Antibody substitutions against the DNA-binding protein YwzG

The target was the DNA-binding protein YwzG: MSQQEMLKGNTETLLLSLLLLEPMYGYQIVKEINTRSSGYFDFKEGTLYPALHRMERDGLIEGRWQNTPGGMRRRYYYITLKGRFVLTDRQAEWQRFSRAMNSVIARSTVQPEG

The starting antibody Fv, numbered sequentially along each chain, was: VH: EVQLQQSGPELVQPGASVKISCKTSGYSFTDSSMHWVKQSHGKSLEWIGGILPDSGKTSYKQSFKDKATLTVDKSSSTAYMELNSLTSEDSAVYYCATDFGLYWGQGTLVTVSA VL: DILLTQSPAILSVSPGERVSFSCRASQSVIKNLHWFQQRINGSPRLLIEYASRLLSGIPSRFSGSGSGTDFTLTINSVESEDIADYYCQQWFQLPATFGSGTKLEIK

This is the structural model for those sequences.
């Protein structure tokens, strides 16, 4: 199973989790996901921006132009209040899913994760 | 122009319930979250909870879960908060506000007489 | 719950002075720290979102700074209309919380 198939249905949760920490522009988001996942998630801009666009249309995030510390203008993405509520729901569902998966896998031949 | 118009002051007996309304105009009611905030005399602001009008999903501060009930009527673009089992400690000004405080109602004074 | 501690409780200044309001969070909220003004008998009014972003229509004499746990609201040259209570707020973690407020007075 490819990492992109594993990301299916979870991209919004990852992006909202990062943007809760602080507003970020696209390059920052890619860097932070790769760093925090120790390279497991290798987001490309071609995957990232369509997701950001959908999330903006759904009201989960908001893009704003502002200067970086280096003086370049970048589009920063901000989590909205709606996004904060959706993130809470998605985190709860992930926990339920993970527990169910681990219960089945751990009782068979597949070793449980840490 | 965005407006949040709250119902008028309430003078009530201990043990009673009160339902405060917050009628909105000038923005898309379902595109923003609605929040309720308590301000006791001489004290700071206290977030009670919020509601997403499109789904009716709520989140409450734990201390208000058994005290407050948030609802909406999408057809009238009106949010409601019901406070039950009133005591003198519930005497306060109650505000509705969008998106954690982007726009605020004028406040509703609730006085619980002994 | 994230506690927001504002200091001092009261600031007394003369017109035209620079004044700063402090807000300290009990744990990091990164930049999810917002500032409100409340004039006597008025509703709260959002001044600054995300630590430093001034809302449209707010005078440029207001500014905000900080990240993590330590945040500052500054009025560069105080005017009489700035007499109010000032609150910080976070919603990085639910429940959202407010600071206890700082009252600005004119001498």
């Amino acid at each position: 199973m490819s990492q992109q198939e594993m990301l299916k249905g979870n991209t919004e949760t990852l992006l909202l989790s990062l943007l809760l920490l602080e507003p970020m522009y696209g390059y920052q988001i890619v860097k932070e996901i790769n760093t925090r996942s120790s390279g497991y998630f290798d987001f490309k801009e071609g995957t990232l921006y369509p997701a950001l666009h959908r999330m903006e249309r759904d009201g989960l995030i908001e893009g704003r132009w502002q200067n970086t510390p280096g003086g370049m203008r970048r589009r920063y993405y901000y989590i909205t209040l709606k996004g904060r509520f959706v993130l809470t729901d998605r985190q709860a569902e992930w926990q339920r899913f993970s527990r169910a998966m681990n219960s089945v896998i751990a009782r068979s031949t597949v070793q449980p994760e840490g | 122009e965005v407006q949040l118009q709250q119902s008028g002051p309430e003078l009530v007996q201990p043990g009673a319930s009160v339902k405060i309304s917050c009628k909105t105009s000038g923005y898309s009611f379902t595109d923003s979250s609605m929040h309720w905030v308590k301000q006791s005399h001489g004290k700071s602001l206290e977030w009670i909870g919020g509601i997403l009008p499109d789904s009716g999903k709520t989140s409450y501060k734990q201390s208000f879960k058994d005290k407050a009930t948030l609802t909406v009527d999408k057809s009238s673009s009106t949010a409601y908060m019901e406070l039950n089992s009133l005591t003198s400690e519930d005497s306060a000004v109650y505000y509705c506000a969008t998106d954690f405080g982007l726009y605020w109602g004028q406040g509703t004074l609730v006085t619980v007489s002994a | 719950d994230i506690l927001l501690t504002q200091s001092p409780a009261i600031l007394s200044v003369s017109p035209g002075e620079r004044v700063s309001f402090s807000c300290r969070a009990s744990q990091s909220v990164i930049k999810n720290l917002h500032w409100f003004q409340q004039r006597i008998n008025g509703s709260p009014r959002l001044l600054i979102e995300y630590a430093s972003r001034l809302l449209s229509g707010i005078p440029s004499r207001f500014s905000g700074s900080g990240s993590g746990t330590d945040f500052t609201l500054t009025i560069n040259s105080v005017e009489s209309e700035d007499i109010a209570d000032y609150y910080c707020q976070q919603w990085f973690q639910l429940p959202a919380t407010f600071g206890s407020g700082t009252k600005l007075e004119i001498k």

All structures and binding effects here were inferred by computation, not observed.

Our first candidate changed light-chain phenylalanine 92 to methionine in CDR-L3, where the ring had rested on target Leu20 and Leu21. Placed in the starting design, our initial template, it left predicted binding about where it was. Methionine let go of Leu21 but kept Leu20 and a backbone hydrogen bond to target Arg84, which apparently sufficed. The template stayed.

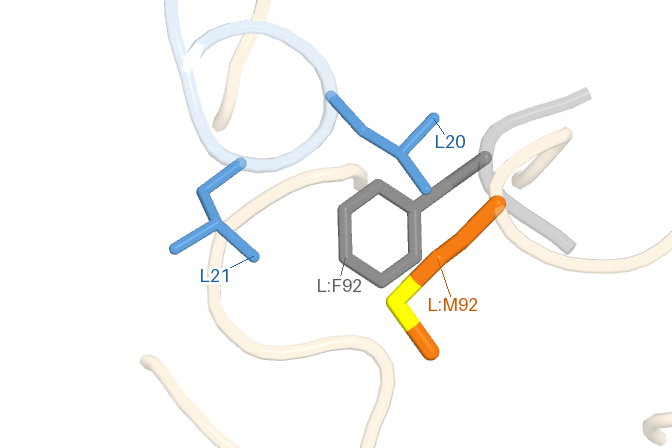
Light-chain phenylalanine 92 to methionine by target Leu20 and Leu21, with the old side chain gray, the new orange and the target blue. In every panel, a dashed line is a polar contact in that particular model; the text follows the consensus of the predictions, so the two can differ.

Next came heavy-chain aspartate 54 to glutamate with light-chain tryptophan 91 to methionine. The aspartate, in CDR-H2, had formed a salt bridge with target Lys82, and the tryptophan, in CDR-L3, had lain against target Ile79 and Arg84. Compared with the template, this candidate gained predicted affinity, and it became the new template. Glu54 only grazed Lys82, Met91 packed against Arg84 and hydrogen-bonded to it through the backbone, and light-chain Asn32 reached the backbone of target Leu20. Flexible methionine may have eased the fit, but neither substitution was tested alone.

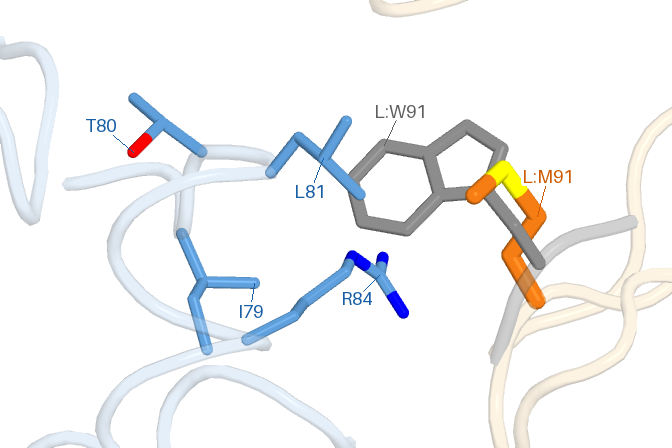
Light-chain tryptophan 91 to methionine, with target Ile79, Thr80, Leu81 and Arg84.

We then paired heavy-chain phenylalanine 100 to proline with light-chain tyrosine 50 to arginine. The phenylalanine, in CDR-H3, had touched target Tyr78 and Ile79, while the tyrosine, in CDR-L2, had covered target Glu22, Pro23 and Tyr78. Given these substitutions, the model expected greatly diminished binding. It found no reliable pose. Losing either aromatic ring might have been responsible, and we kept the template.

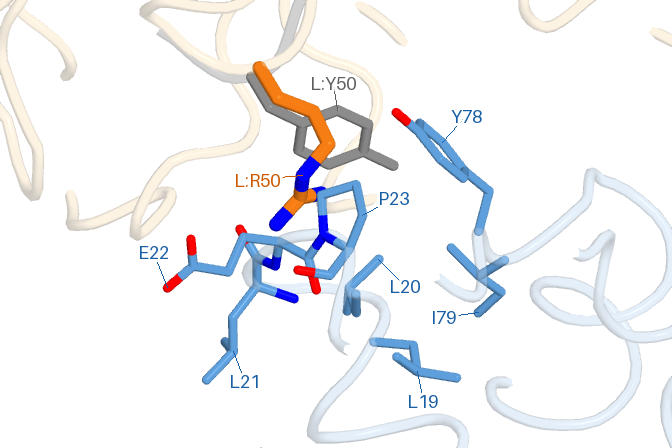
Light-chain tyrosine 50 to arginine, overlaid on the template's pose near target Glu22, Pro23 and Tyr78.

Another candidate combined heavy-chain leucine 52 to arginine with heavy-chain phenylalanine 100 to glycine. The leucine, in CDR-H2, had sat on target helix residues Leu81, Lys82 and Phe85, and the phenylalanine on Tyr78 and Ile79. As modelled, the pair weakened binding and was dropped. Arg52 lost Leu81, and Gly100 made no lasting contact. Reduced hydrophobic packing, or a positive charge beside Lys82, could have been the cause.

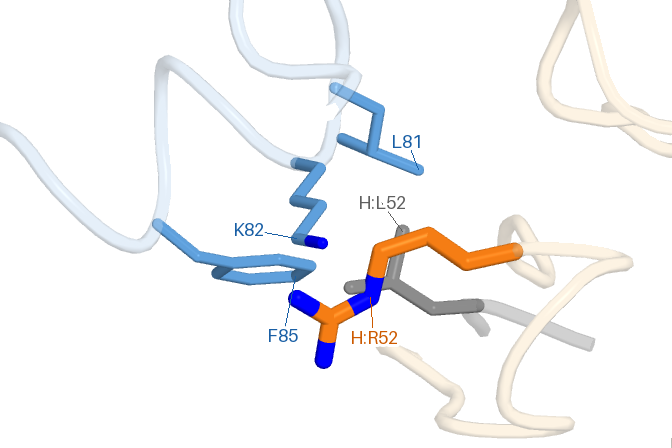
Heavy-chain leucine 52 to arginine, with target Leu81, Lys82 and Phe85.

We moved on to heavy-chain threonine 58 to tyrosine with light-chain phenylalanine 92 to arginine. The threonine, in CDR-H2, had brushed target Phe85, and the phenylalanine had packed against target Leu20 and Leu21. Together they had a roughly neutral influence on predicted binding, so the template stood. Both new side chains barely met the target, while heavy-chain Phe100 picked up target Leu81 and Arg84, perhaps compensating for the lost packing.

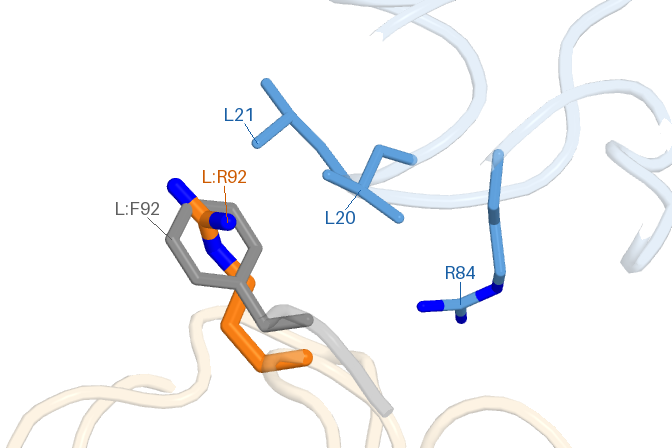
Light-chain phenylalanine 92 to arginine, with target Leu20, Leu21 and Arg84.

Then came heavy-chain serine 33 to glutamine, in CDR-H1, where the serine had touched target Leu81. Our model estimated that this diminished binding, and we set it aside. Glutamine still touched Leu81, so the contacts offered no explanation. A longer polar side chain may have fitted poorly against the leucine.

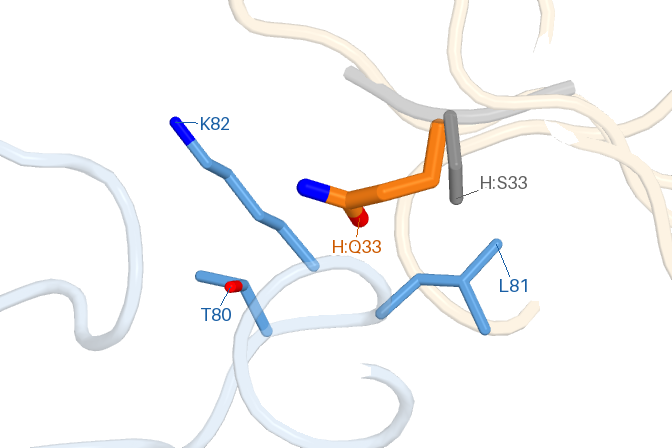
Heavy-chain serine 33 to glutamine, with target Thr80, Leu81 and Lys82.

In CDR-L1, we changed light-chain isoleucine 30 to alanine. The isoleucine had leaned on target Leu21. Placed in the template, the substitution shifted predicted binding very favorably, and it was carried forward. Alanine still reached Leu21, neighboring light-chain Lys31 gained a backbone-to-backbone hydrogen bond with that leucine, and heavy-chain Phe100 added target Leu81 and Arg84. Removing a side chain that branches close to the backbone may have let the loop settle against the target.

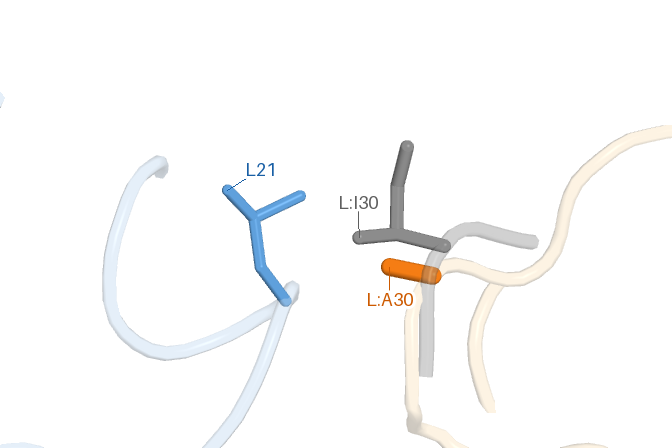
Light-chain isoleucine 30 to alanine, with target Leu21.

The next candidate carried heavy-chain serine 59 to tyrosine and light-chain alanine 30 to phenylalanine. The serine, in CDR-H2, had contacted target Phe85, and the alanine target Leu21. Against the template, predicted affinity was little changed, and neither was adopted. Tyr59 kept Phe85 and hydrogen-bonded to target Asp89, but heavy-chain Leu52 lost target Leu81 and heavy-chain Lys57 lost Phe85, so gains and losses may have cancelled. Phe30 stayed on Leu21, suggesting that size alone had not been the trouble with isoleucine.

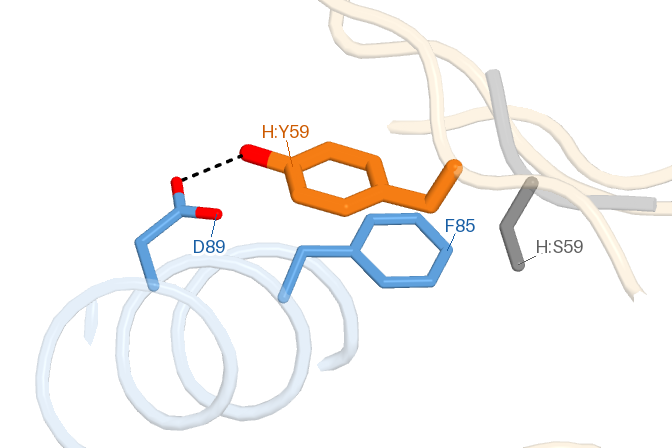
Heavy-chain serine 59 to tyrosine, with target Phe85 and Asp89.

We next joined heavy-chain serine 33 to threonine with light-chain tyrosine 50 to arginine. The serine had lain against target Leu81, and the tyrosine against target Glu22, Pro23 and Tyr78. Given this pair, the model expected much poorer binding, and the template remained. No dependable pose emerged. Suspicion fell on Arg50, shared with the earlier candidate that lacked a pose, though threonine could not be judged separately.

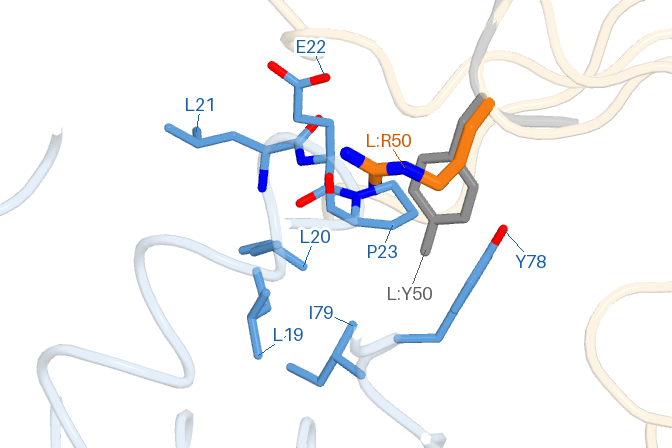
Light-chain tyrosine 50 to arginine, superimposed on the template's pose beside target Glu22, Pro23 and Tyr78.

We then tried light-chain tyrosine 50 to lysine alone, replacing the ring that covered target Glu22, Pro23 and Tyr78. In the prediction, it weakened binding severely and was discarded. The model could not place the antibody with confidence. A positive charge might have seemed a good match for Glu22, but it apparently could not replace a flat ring against proline and tyrosine.

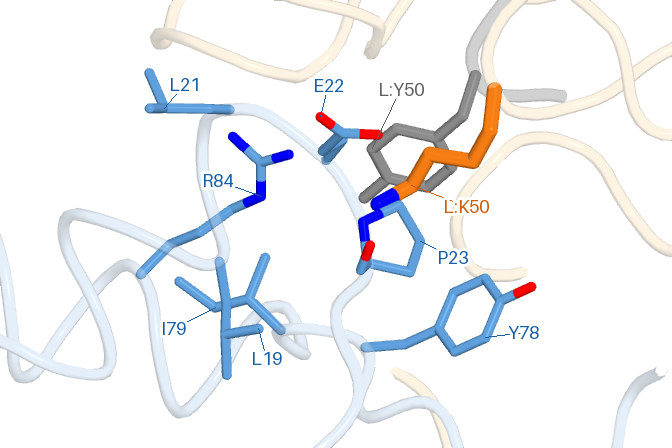
Light-chain tyrosine 50 to lysine, laid onto the template's pose near target Glu22, Pro23 and Tyr78.

What about light-chain tyrosine 50 to methionine, an uncharged side chain facing the same target residues? This strongly disfavored modelled binding, and we kept the tyrosine. Methionine held Pro23 and Tyr78 but lost Glu22. Elsewhere, heavy-chain Leu52 and Phe100 lost target Leu81, and light-chain Arg53 came near the like-charged target Arg64. Hydrophobicity alone seemed insufficient, pointing to tyrosine's shape or hydroxyl.

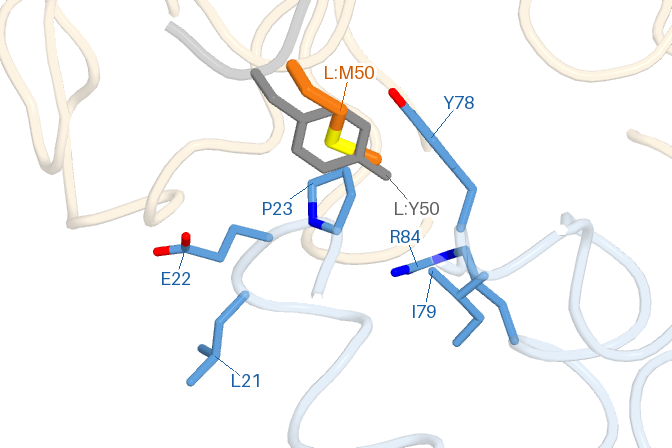
Light-chain tyrosine 50 to methionine, with target Glu22, Pro23 and Tyr78.

We also took light-chain tyrosine 50 to arginine by itself, at that same patch of target loop and strand. Our model estimated that it sharply diminished binding, so the template was unchanged. Again there was no trustworthy pose. This substitution was therefore probably enough to account for both earlier pairs that contained it.

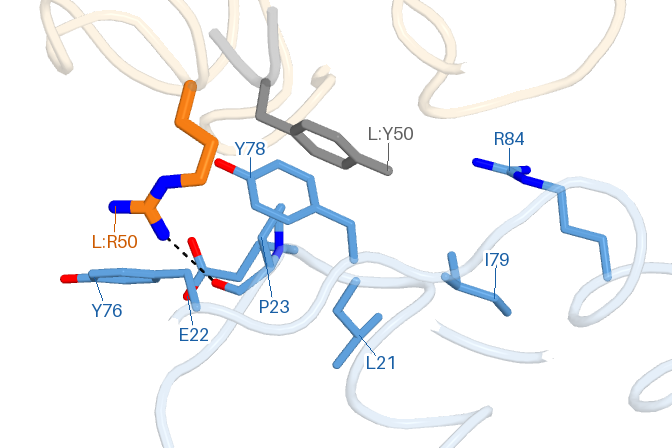
Light-chain tyrosine 50 to arginine, with target Glu22, Pro23, Tyr76 and Tyr78.

A further candidate combined light-chain tyrosine 50 to lysine with light-chain phenylalanine 92 to tryptophan. The tyrosine had touched target Glu22, Pro23 and Tyr78, and the phenylalanine target Leu20 and Leu21. Placed in the template, they shifted predicted binding very unfavorably, and neither was kept. The pose was uncertain, as with Lys50 alone, so we learned only that the larger ring offered no rescue.

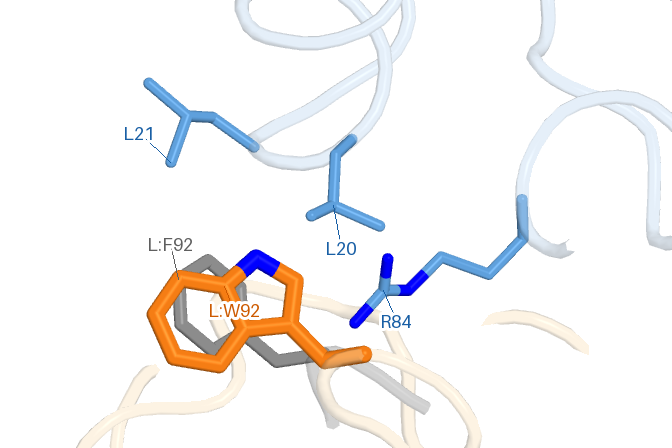
Light-chain phenylalanine 92 to tryptophan, with target Leu20, Leu21 and Arg84.

We then changed heavy-chain serine 33 to alanine, where the serine had met target Leu81. Compared with the template, this candidate gained predicted affinity and took its place. Alanine kept Leu81, and heavy-chain Asp99 gained a hydrogen bond to that residue's backbone. Heavy-chain Phe100 traded target Leu81 and Arg84 for Glu62 and Tyr78, while light-chain Met91 lost its hydrogen bond to Arg84. Taken with the glutamine result, this suggested that a small nonpolar group suited the leucine.

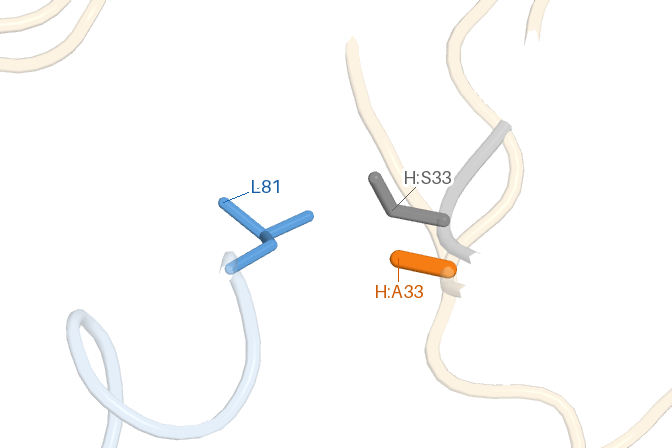
Heavy-chain serine 33 to alanine, with target Leu81.

Then came heavy-chain serine 55 to asparagine, at a CDR-H2 position with no persistent target contact. Given this substitution, the model expected essentially unaltered binding, and the template stayed. Asparagine also remained clear of the target, which probably explained the result, although neighboring heavy-chain Glu54 formed a salt bridge with target Lys82.

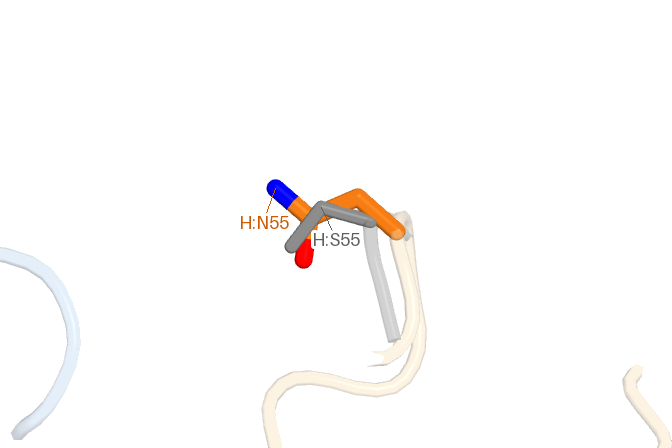
Heavy-chain serine 55 to asparagine, with no target residue close enough to draw.

The best design thus carried heavy-chain serine 33 to alanine and aspartate 54 to glutamate, with light-chain isoleucine 30 to alanine and tryptophan 91 to methionine. It had a confidently modelled interface and was predicted to bind far better than the start.

Its sequence was: VH: EVQLQQSGPELVQPGASVKISCKTSGYSFTDSAMHWVKQSHGKSLEWIGGILPESGKTSYKQSFKDKATLTVDKSSSTAYMELNSLTSEDSAVYYCATDFGLYWGQGTLVTVSA VL: DILLTQSPAILSVSPGERVSFSCRASQSVAKNLHWFQQRINGSPRLLIEYASRLLSGIPSRFSGSGSGTDFTLTINSVESEDIADYYCQQMFQLPATFGSGTKLEIK

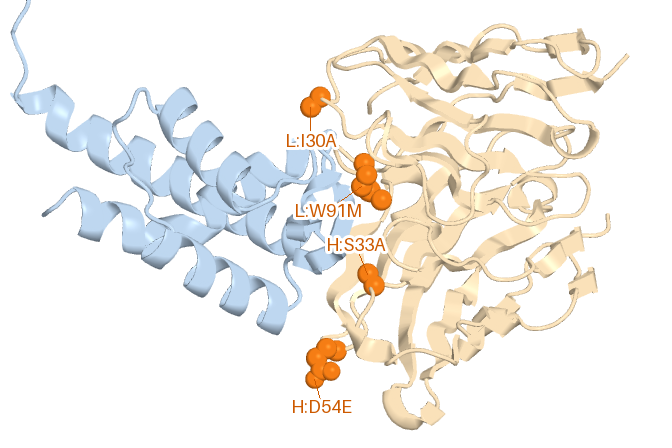
The final complex, with the target pale blue, the binder pale orange and side chains differing from the start as orange spheres.

So what did this target want? Above all, the predictions favored tyrosine at light-chain 50, across target Glu22, Pro23 and Tyr78. They favored alanine at light-chain 30, where CDR-L1 hydrogen-bonded to the backbone of target Leu20 and Leu21, and alanine at heavy-chain 33, against target Leu81. Hydrophobic heavy-chain Leu52 and Phe100 seemed worth keeping, though neither was changed alone, and light-chain Met91 and heavy-chain Glu54 were supported only as a pair. Salt bridges from light-chain Glu49 to target Arg64 and heavy-chain Lys57 to target Asp89 were present but untested.

Light-chain 92 and heavy-chain 55 looked tolerant, and extra bulk at heavy-chain 58 or 59 brought no evident benefit in the pairs tried. The predictions argued against glutamine at heavy-chain 33, isoleucine at light-chain 30 and, most firmly, arginine, lysine or methionine at light-chain 50.